The target is a PadR-like family transcriptional regulator from Clostridium, possibly a single domain of it.

Target sequence: MSIKDFIPMSETAYYILLSLTEERHGYAVMQYVSKLTNERINLGPGTLYGTLSKLEKTDLVMITKQENKRKYYKITEQGEEVLEAEIQRIEELYTNGREVFSNGRK

Starting minibinder sequence: DEAEELEEDAFELLLAVMDEKNMDEFNEIVKYIIRLMAEAKKSPDPVKYYKEIIEILEEILRADEDQ

Computed backbone of the complex, before any changes:
């Protein structure tokens, strides 16, 4: 699969992948995303598990270890490439949006 | 912070159930647990909810093991 097959990412998938630039287990991912978004995104266990499973199956994250039924995840090299491409896509959206549609326009 | 530690334990056990169990068989109990987790966040006594949740999840996981 090419990078184009993974973008645009859902907001949930984006923040989960971003959180896994450091090794984390599931609960730690939920806490990190909540804190980063000032509690706007509070991942439930169903959404978190479904998203982590999909990211792992598509090789964007990997399971680095499992301790006492807890899986730890970290972004893969392919995941880093996808994350970078998505960040660039978002930057283009933001830049064009600001240029064409200014909040200060009267 | 007893409530936060129990929440983490309950959350991770639920993820383990989702990973290890046939969801066609366990879908209804998982939905129930998710609802209890949401109720715990709104409760003045979340510890009571998380302890109950942990007990249920441990029983589910224990049933397939020799322990």

Nothing here was measured experimentally; all structures and effects on binding are computational predictions.

## Mutant 1: Glu25Lys

Glu25Lys left predicted affinity about the same. Binder position 25 lies in a loop, and neither glutamate nor lysine made a lasting contact with the target, so the reversed charge had no evident partner. Elsewhere, a salt bridge between binder Glu65 and target Lys69 disappeared at no apparent cost. The starting sequence remained the working design.

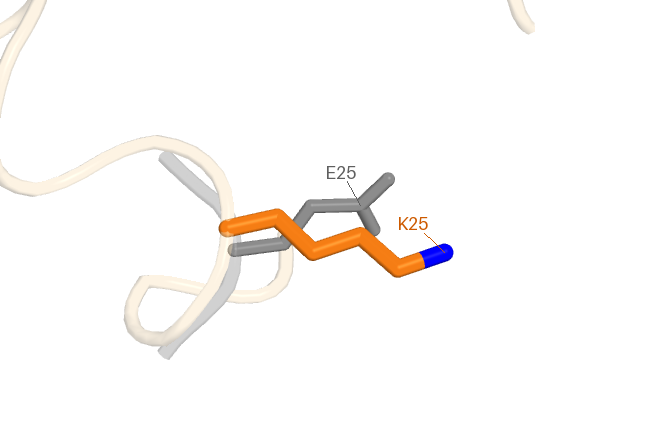
Glu25Lys, with the old side chain in gray and the new one in orange; target residues, blue in these close-ups, are too distant to appear here. Each close-up shows one of several predicted models, with close polar atoms joined by dashes; the text follows the consensus of the predictions, so the two can differ.

## Mutant 2: Asp64Pro

Asp64Pro was computed to be roughly neutral. Proline can disrupt a helix, but this position is near the end of the binder's third helix, where a disturbance probably matters less. Neither residue engaged the target. Neighboring Glu65 again lost its salt bridge to target Lys69, suggesting that this pairing was dispensable. The change was not kept.

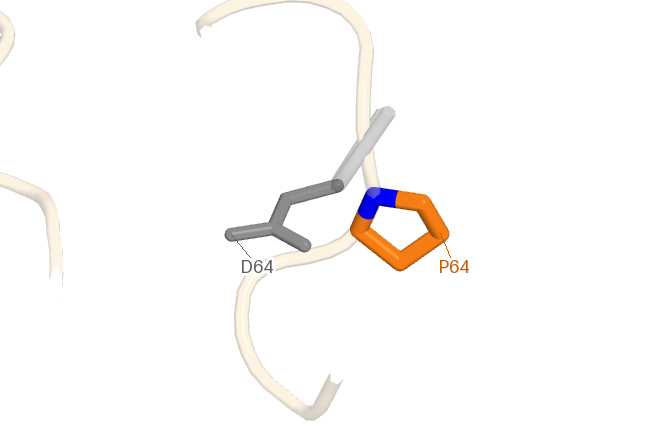
Asp64Pro, with no target residue near enough to be drawn.

## Mutant 3: Phe11Met/Asp19Glu/Glu20Ser

Phe11Met/Asp19Glu/Glu20Ser was a much poorer predicted binder and could not be placed reliably on the target. All three positions are in the binder's first helix. Phe11 had rested against target Tyr27, Met30, Gly44, Pro45 and Leu48, a largely nonpolar patch. Asp19 had hydrogen-bonded to target Tyr49 and formed a salt bridge with Lys71, while Glu20 had paired with target Lys69.

The mutant exchanged a rigid ring for a flexible chain, lengthened one acid and removed another. Any of these could have contributed, and none was carried forward.

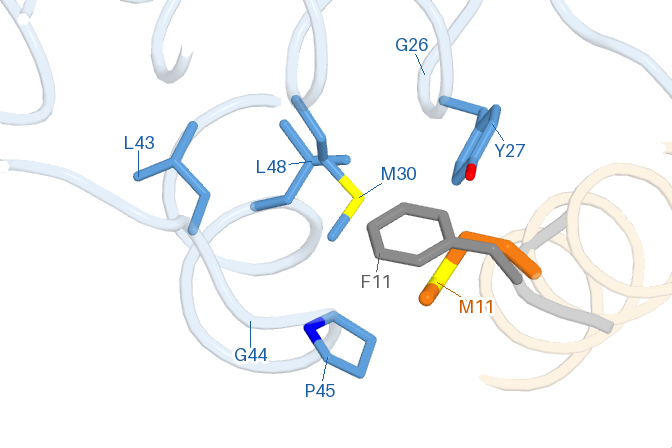
Phe11Met beside target Tyr27, Met30, Gly44, Pro45 and Leu48.

## Mutant 4: Phe11Ile

With Phe11Ile alone, predicted affinity decreased. Isoleucine still reached target Tyr27, Met30 and Pro45, but not Gly44 or Leu48. Other binder residues adjusted: Leu15 traded target Pro45 for Leu48, Ala16 met Lys69, and Ile34 settled against Pro45.

Because isoleucine is also nonpolar, the loss suggests that the patch needs shape as well as hydrophobicity. A short, branched side chain cannot cover the same area as a flat ring. Phe11 was retained.

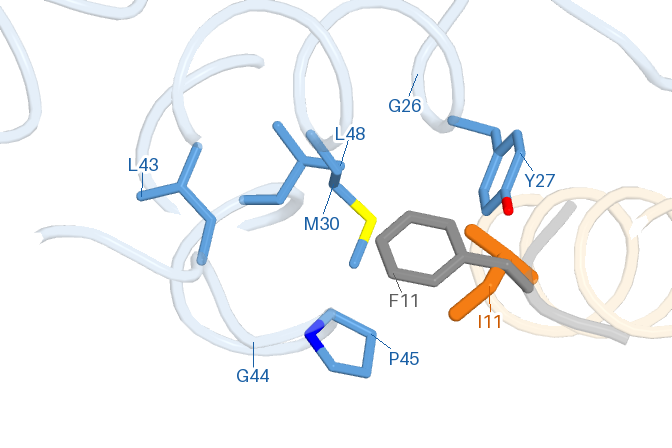
Phe11Ile among target Tyr27, Met30, Gly44, Pro45 and Leu48.

## Mutant 5: Ile34Glu/Tyr49Arg/Lys51Arg

With Ile34Glu/Tyr49Arg/Lys51Arg, predicted affinity increased. Ile34, in the binder's second helix, had only grazed target Pro45 and Gly46. Glutamate lay against Pro45 and hydrogen-bonded to the backbone of Gly46. These target residues begin a helix, where backbone NH groups often lack partners and suit a carboxylate.

Binder positions 49 and 51, in the third helix, had no persistent target contact before or after, and the salt bridge from binder Glu65 to target Lys69 was lost. Glu34 offered the most visible explanation, but its effect was not separated from that of the arginines. The triple mutant became the working design.

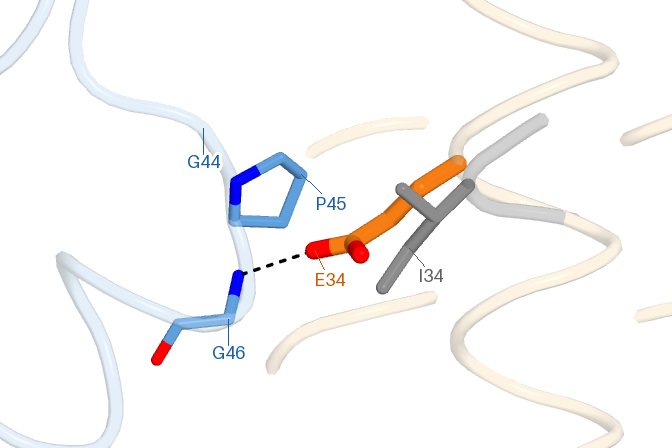
Ile34Glu next to target Gly44, Pro45 and Gly46.

## Mutant 6: Glu4Lys/Glu7Met/Leu15Lys

Glu4Lys/Glu7Met/Leu15Lys was computed to be strongly unfavorable, with no dependable binding arrangement. Along the binder's first helix, Glu4 had hydrogen-bonded to target Gln31, Glu7 had leaned on and hydrogen-bonded to Tyr27, and Leu15 had contacted Gly26, Pro45 and Tyr49.

The changes removed two acids and put a positive charge near target Lys69, Arg70 and Lys71. Lost hydrogen bonds and charge repulsion were both plausible causes, though they could not be told apart. The working design stayed as it was.

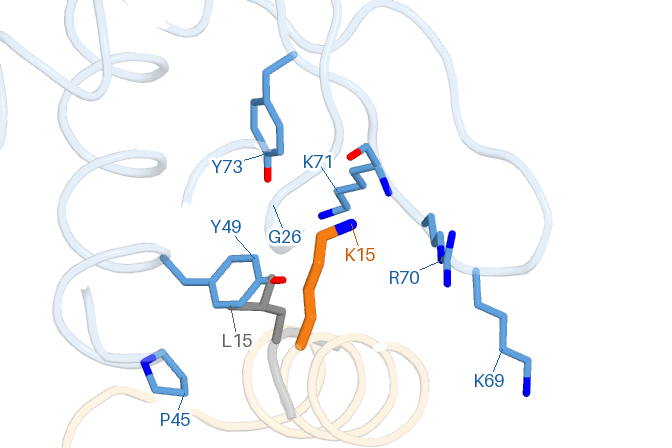
Leu15Lys with target Gly26, Pro45, Tyr49, Lys69, Arg70, Lys71 and Tyr73.

## Mutant 7: Glu7Ser/Phe11Tyr/Met18His

Predicted affinity fell sharply for Glu7Ser/Phe11Tyr/Met18His, and its position on the target was uncertain. Binder Met18, in the first helix, had lain across target Pro45, Gly46 and Tyr49, with its backbone hydrogen-bonded to that tyrosine. Histidine is more polar and less pliable. Serine at binder position 7 shortened the reach toward target Tyr27, and tyrosine at 11 brought a hydroxyl to the nonpolar patch. No single change could be blamed, and all were dropped.

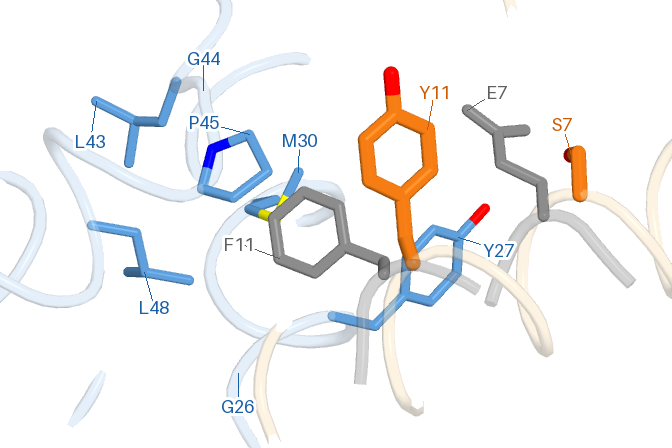
Phe11Tyr and Glu7Ser near target Tyr27, Met30, Pro45 and Leu48.

## Mutant 8: Leu15Glu/Ala16Leu/Leu61Ile

Leu15Glu/Ala16Leu/Leu61Ile made little difference to predicted affinity. Glutamate at binder position 15 gave up leucine's contacts with target Gly26 and Pro45, kept Tyr49, reached Lys71 and hydrogen-bonded to Tyr73. Binder Ala16 and third-helix Leu61 had both touched target Lys69, but their replacements did not.

Binder Phe11 gained contact with target Tyr49, including a backbone hydrogen bond, and Glu12 gained a salt bridge to Arg70. Binder Glu8 lost its hydrogen bond to target His25 and its close fit against His25 and Arg70. Gains and losses may have cancelled. Position 15 could evidently hold an acid in this setting, but the mutant was not adopted.

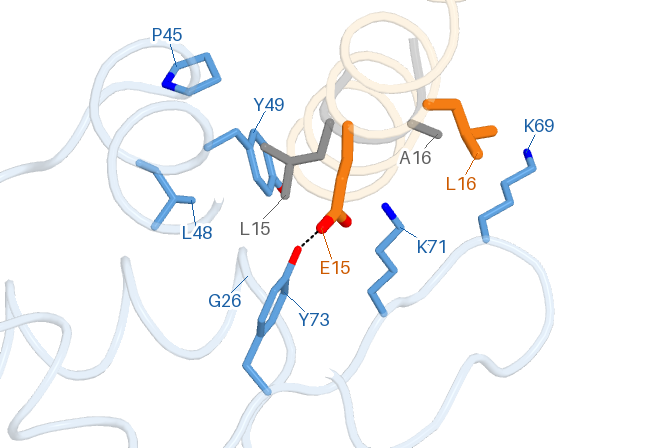
Leu15Glu and Ala16Leu with target Gly26, Pro45, Tyr49, Lys69, Lys71 and Tyr73.

## Mutant 9: Phe11Trp

Phe11Trp gave a far poorer predicted binder, for which no trustworthy complex emerged. Tryptophan is aromatic too, but its larger ring system may not fit the space phenylalanine occupied between target Tyr27, Met30, Gly44, Pro45 and Leu48. Taken with the isoleucine result, this suggested a site selective for both size and shape. Phe11 stayed.

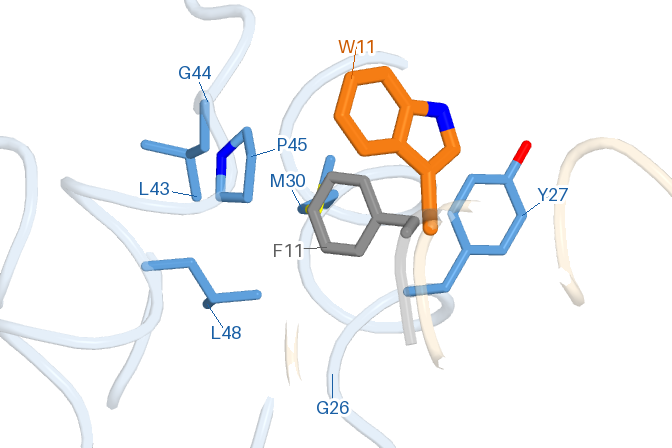
Phe11Trp against target Tyr27, Met30, Gly44, Pro45 and Leu48.

## Mutant 10: Glu25Lys

Glu25Lys, now made alongside Glu34, Arg49 and Arg51, was computed to be favorable. Glutamate in this binder loop had not engaged the target, whereas lysine lay against target Gly46. Binder Met18 lost its contact with target Pro45.

The same change had been neutral in the starting sequence, so its value appeared to depend on its surroundings. One possibility is that, with Glu34 already at target Gly46, a lysine nearby was better accommodated than another acid. This mutant became the working design.

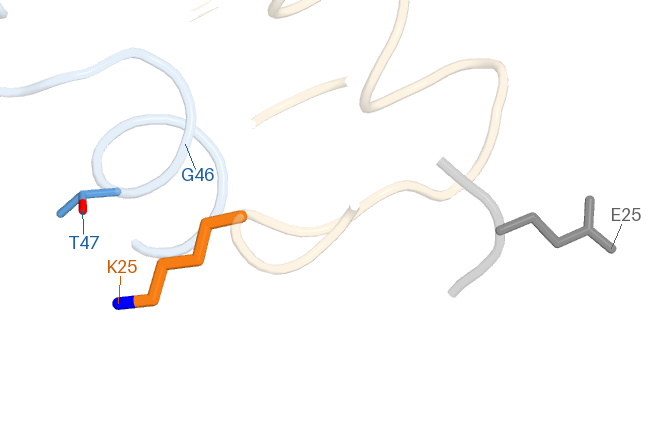
Glu25Lys near target Gly46 and Thr47, with the old binder laid onto the new pose.

## Mutant 11: Glu7Asp/Ala16Ser/Leu61Phe

A large decrease in predicted affinity followed Glu7Asp/Ala16Ser/Leu61Phe. Contacts at the changed sites explained little: Asp7 still touched and hydrogen-bonded to target Tyr27, Ser16 skimmed Lys69 as alanine had, and Phe61 kept the contact with Lys69.

Elsewhere, binder Asp19 lost its hydrogen bond to target Tyr49, Glu20 its salt bridge to Lys69, and Glu8 its close fit against His25. Binder Glu12 gained a salt bridge to target Arg70, and Met18 regained Pro45. The first helix may have shifted subtly, though the responsible change was unclear. The mutant was set aside.

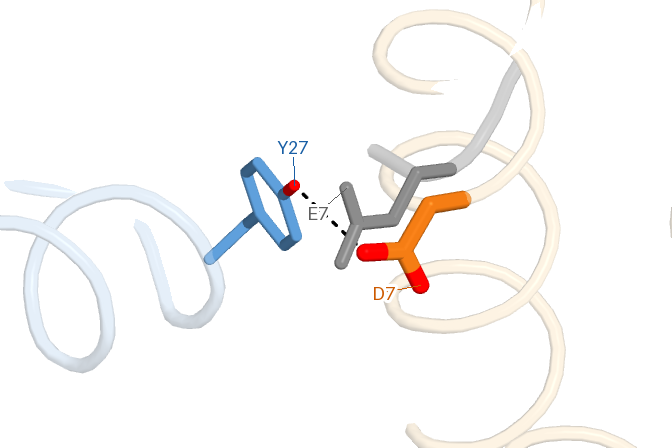
Glu7Asp beside target Tyr27.

## Mutant 12: Glu7Ser

Glu7Ser on its own was computed to be highly unfavorable. Glutamate had both rested against target Tyr27 and hydrogen-bonded to it, while serine scarcely reached it. Binder Glu8 also lost its hold on target His25, and Lys25 left Gly46, although Met18 returned to Pro45. Being polar was apparently not enough at position 7, where glutamate's length and carboxylate may help seat the helix. Glu7 was kept.

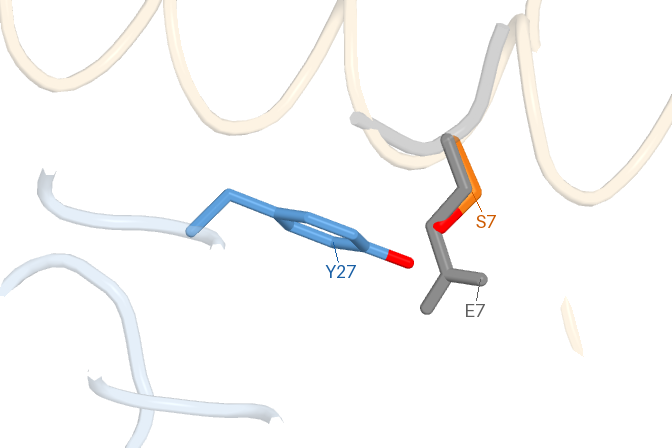
Glu7Ser next to target Tyr27.

## Mutant 13: Glu7Val/Phe11Trp/Leu14Arg

Glu7Val/Phe11Trp/Leu14Arg was a markedly poorer predicted binder whose placement could not be trusted. Valine cannot make glutamate's hydrogen bond to target Tyr27, and arginine put a charge where binder Leu14, in the first helix, had met target Pro45. Phe11Trp had already caused a comparable predicted loss alone, so little could be learned about the other two changes. None was retained.

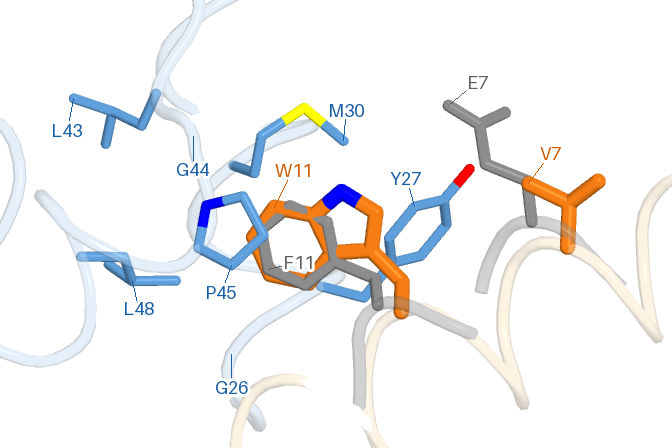
Phe11Trp and Glu7Val near target Tyr27, Met30, Pro45 and Leu48.

## Mutant 14: Glu4Asp/Glu8Met/Asp9Phe

Predicted affinity decreased with Glu4Asp/Glu8Met/Asp9Phe. Early in the binder's first helix, the shorter Asp4 lost the hydrogen bond to target Gln31 and only brushed Tyr27. Met8 stayed against target His25 and Tyr27 but lacked glutamate's hydrogen bond to His25 and salt bridge to Arg70. Phe9 lost aspartate's salt bridge to Arg70 and found no new partner.

Binder Ala16 and Met18 gained contact with target Lys69 and Pro45, respectively, while Lys25 lost Gly46. Nonpolar contact seemed not to make up for the missing polar bonds, and the working design was unchanged.

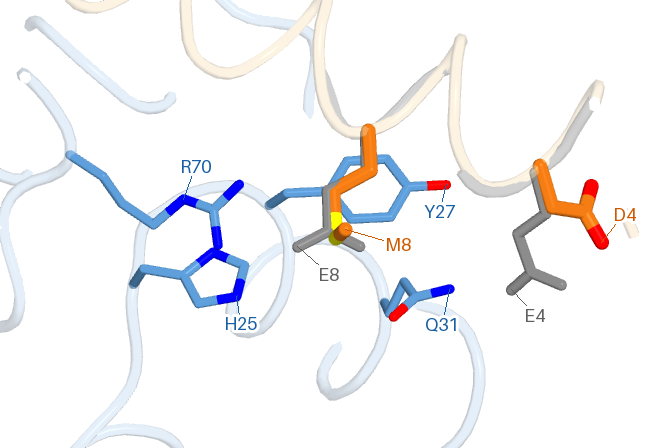
Glu8Met and Glu4Asp with target His25, Tyr27, Gln31 and Arg70.

## Mutant 15: Glu20Gln/Met23Ile/Glu34Thr

For Glu20Gln/Met23Ile/Glu34Thr, predicted affinity dropped steeply. Neutral glutamine at binder position 20 lost the salt bridge to target Lys69. In the binder's loop, isoleucine at 23 made only glancing contact with target Tyr49, as methionine had. Thr34 hardly reached target Pro45 and lost the hydrogen bond to the Gly46 backbone. The result was consistent with a useful role for Glu34, but losing Glu20 could also have mattered. The changes were discarded.

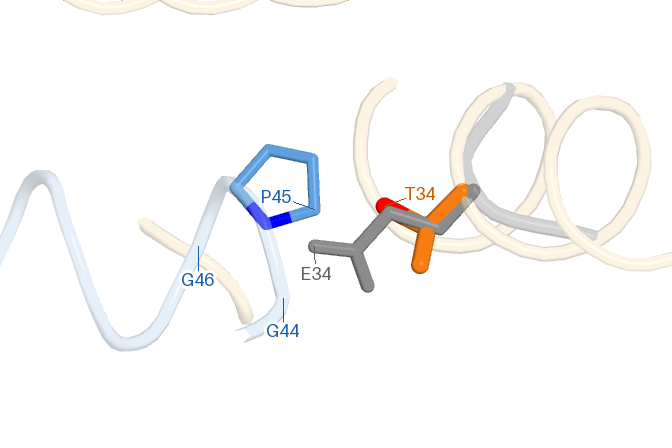
Glu34Thr beside target Gly44, Pro45 and Gly46.

## Mutant 16: Glu7Asn/Glu12Lys/Met18Leu

Glu7Asn/Glu12Lys/Met18Leu was computed to be very unfavorable, and no convincing bound arrangement was found. Binder Glu12, in the first helix, had nestled against target His25, Tyr27 and Arg70, hydrogen-bonding to His25 and to the backbone of Gly26 and Tyr27. Lysine cannot accept hydrogen bonds from backbone NH groups and would probably be repelled by Arg70.

The other changes altered binder residues that had touched target Tyr27 (Glu7) and Gly46 and Tyr49 (Met18), so Glu12Lys was only one likely cause. The mutant was not taken forward.

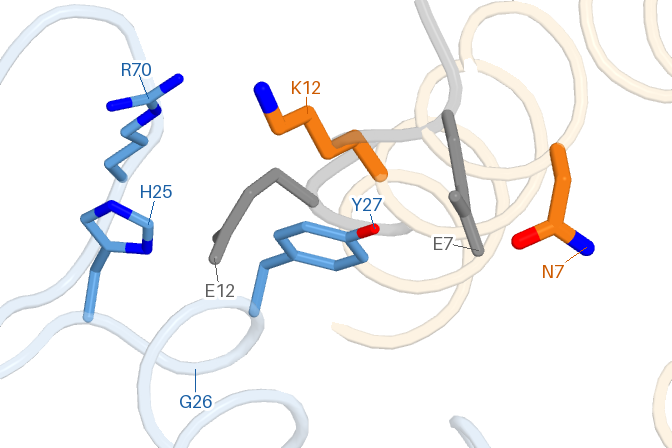
Glu12Lys and Glu7Asn with target His25, Gly26, Tyr27 and Arg70.

## Mutant 17: Glu7Ile

Glu7Ile greatly decreased predicted affinity. Isoleucine still lay against target Tyr27 but could not hydrogen-bond to it. Binder Met18 regained target Pro45, and Lys25 lost Gly46. Nonpolar contact with the tyrosine therefore seemed insufficient. Since the aspartate-containing mutant had kept the hydrogen bond and still fared badly, glutamate's exact reach may matter too, although that mutant carried other changes. Glu7 remained.

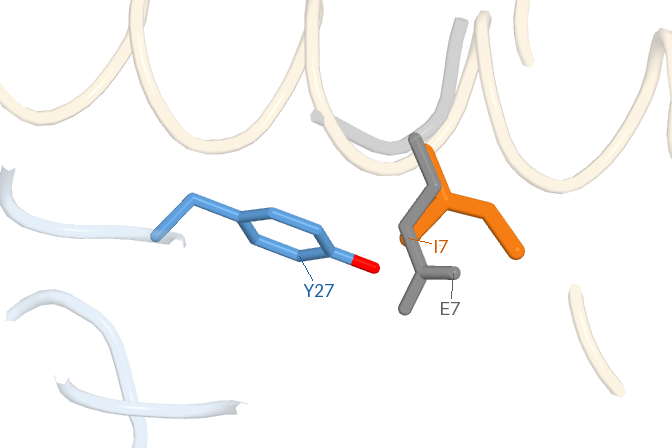
Glu7Ile against target Tyr27.

## Mutant 18: Glu65Asp

Glu65Asp made a poorer predicted binder. Neither acid at this position, near the end of the binder's third helix, had a stable target contact. Far from the change, binder Lys25 lost target Gly46 and Met18 regained Pro45. Aspartate is less favorable in helices than glutamate, but the local contacts did not explain the result. The change was not kept.

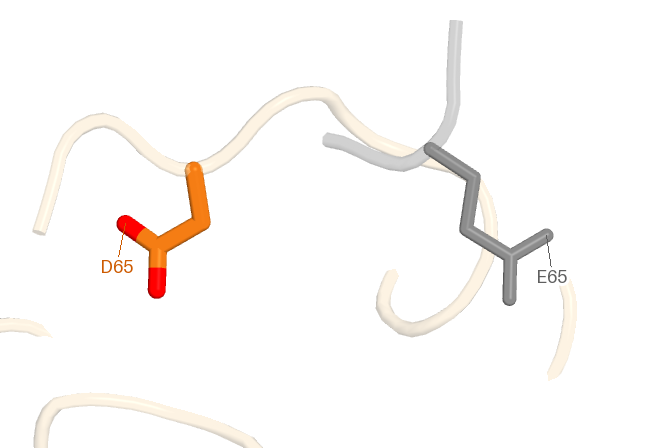
Glu65Asp, with the old binder laid onto the new pose and no target residue close enough to be drawn.

## The final design

The best design was mutant 10, carrying Glu25Lys/Ile34Glu/Tyr49Arg/Lys51Arg. It was a much better predicted binder than the starting sequence, and its interface was modelled with confidence.

Final sequence: DEAEELEEDAFELLLAVMDEKNMDKFNEIVKYIERLMAEAKKSPDPVKRYREIIEILEEILRADEDQ

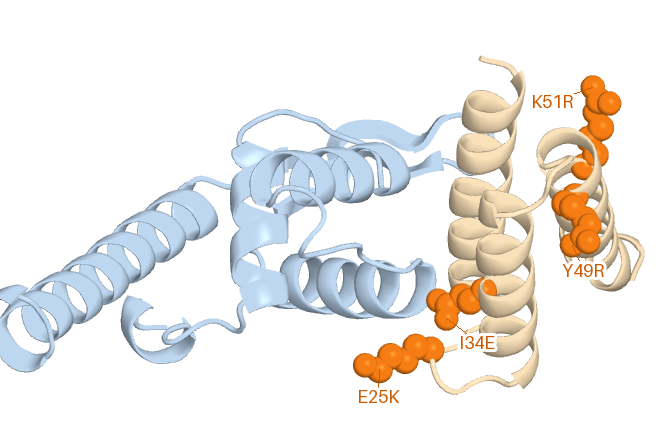
The final complex, with the target in pale blue, the binder in pale orange and the side chains that differ from the start as orange spheres.

## What the predictions favor

The binder's first helix carried most of the interface, and the clearest preferences lay there. The predictions favor phenylalanine at binder position 11, on the patch formed by target Tyr27, Met30, Gly44, Pro45 and Leu48, and glutamate at 7, both touching and hydrogen-bonding to target Tyr27. Single changes argued against isoleucine or tryptophan at 11, and against serine or isoleucine at 7.

With evidence only from combined changes, the predictions also favor keeping the surrounding binder acids: Glu4 at target Gln31, Glu8 and Asp9 at Arg70, Glu12 at His25 and the Gly26–Tyr27 backbone, Asp19 at Tyr49 and Lys71, and Glu20 at Lys69. Binder Leu14, Leu15 and Met18 supplied nonpolar cover around target Pro45, Gly46 and Tyr49, though glutamate at 15 was tolerated in one combination. Every mutant that put a positive charge on this helix was computed to be strongly unfavorable, always alongside other changes.

Beyond that helix, the predictions favor binder Glu34 at the backbone of target Gly46, introduced together with Arg49 and Arg51, and Lys25 beside Gly46 once those were present. They also favor glutamate over aspartate at binder position 65, for reasons the contacts left unclear.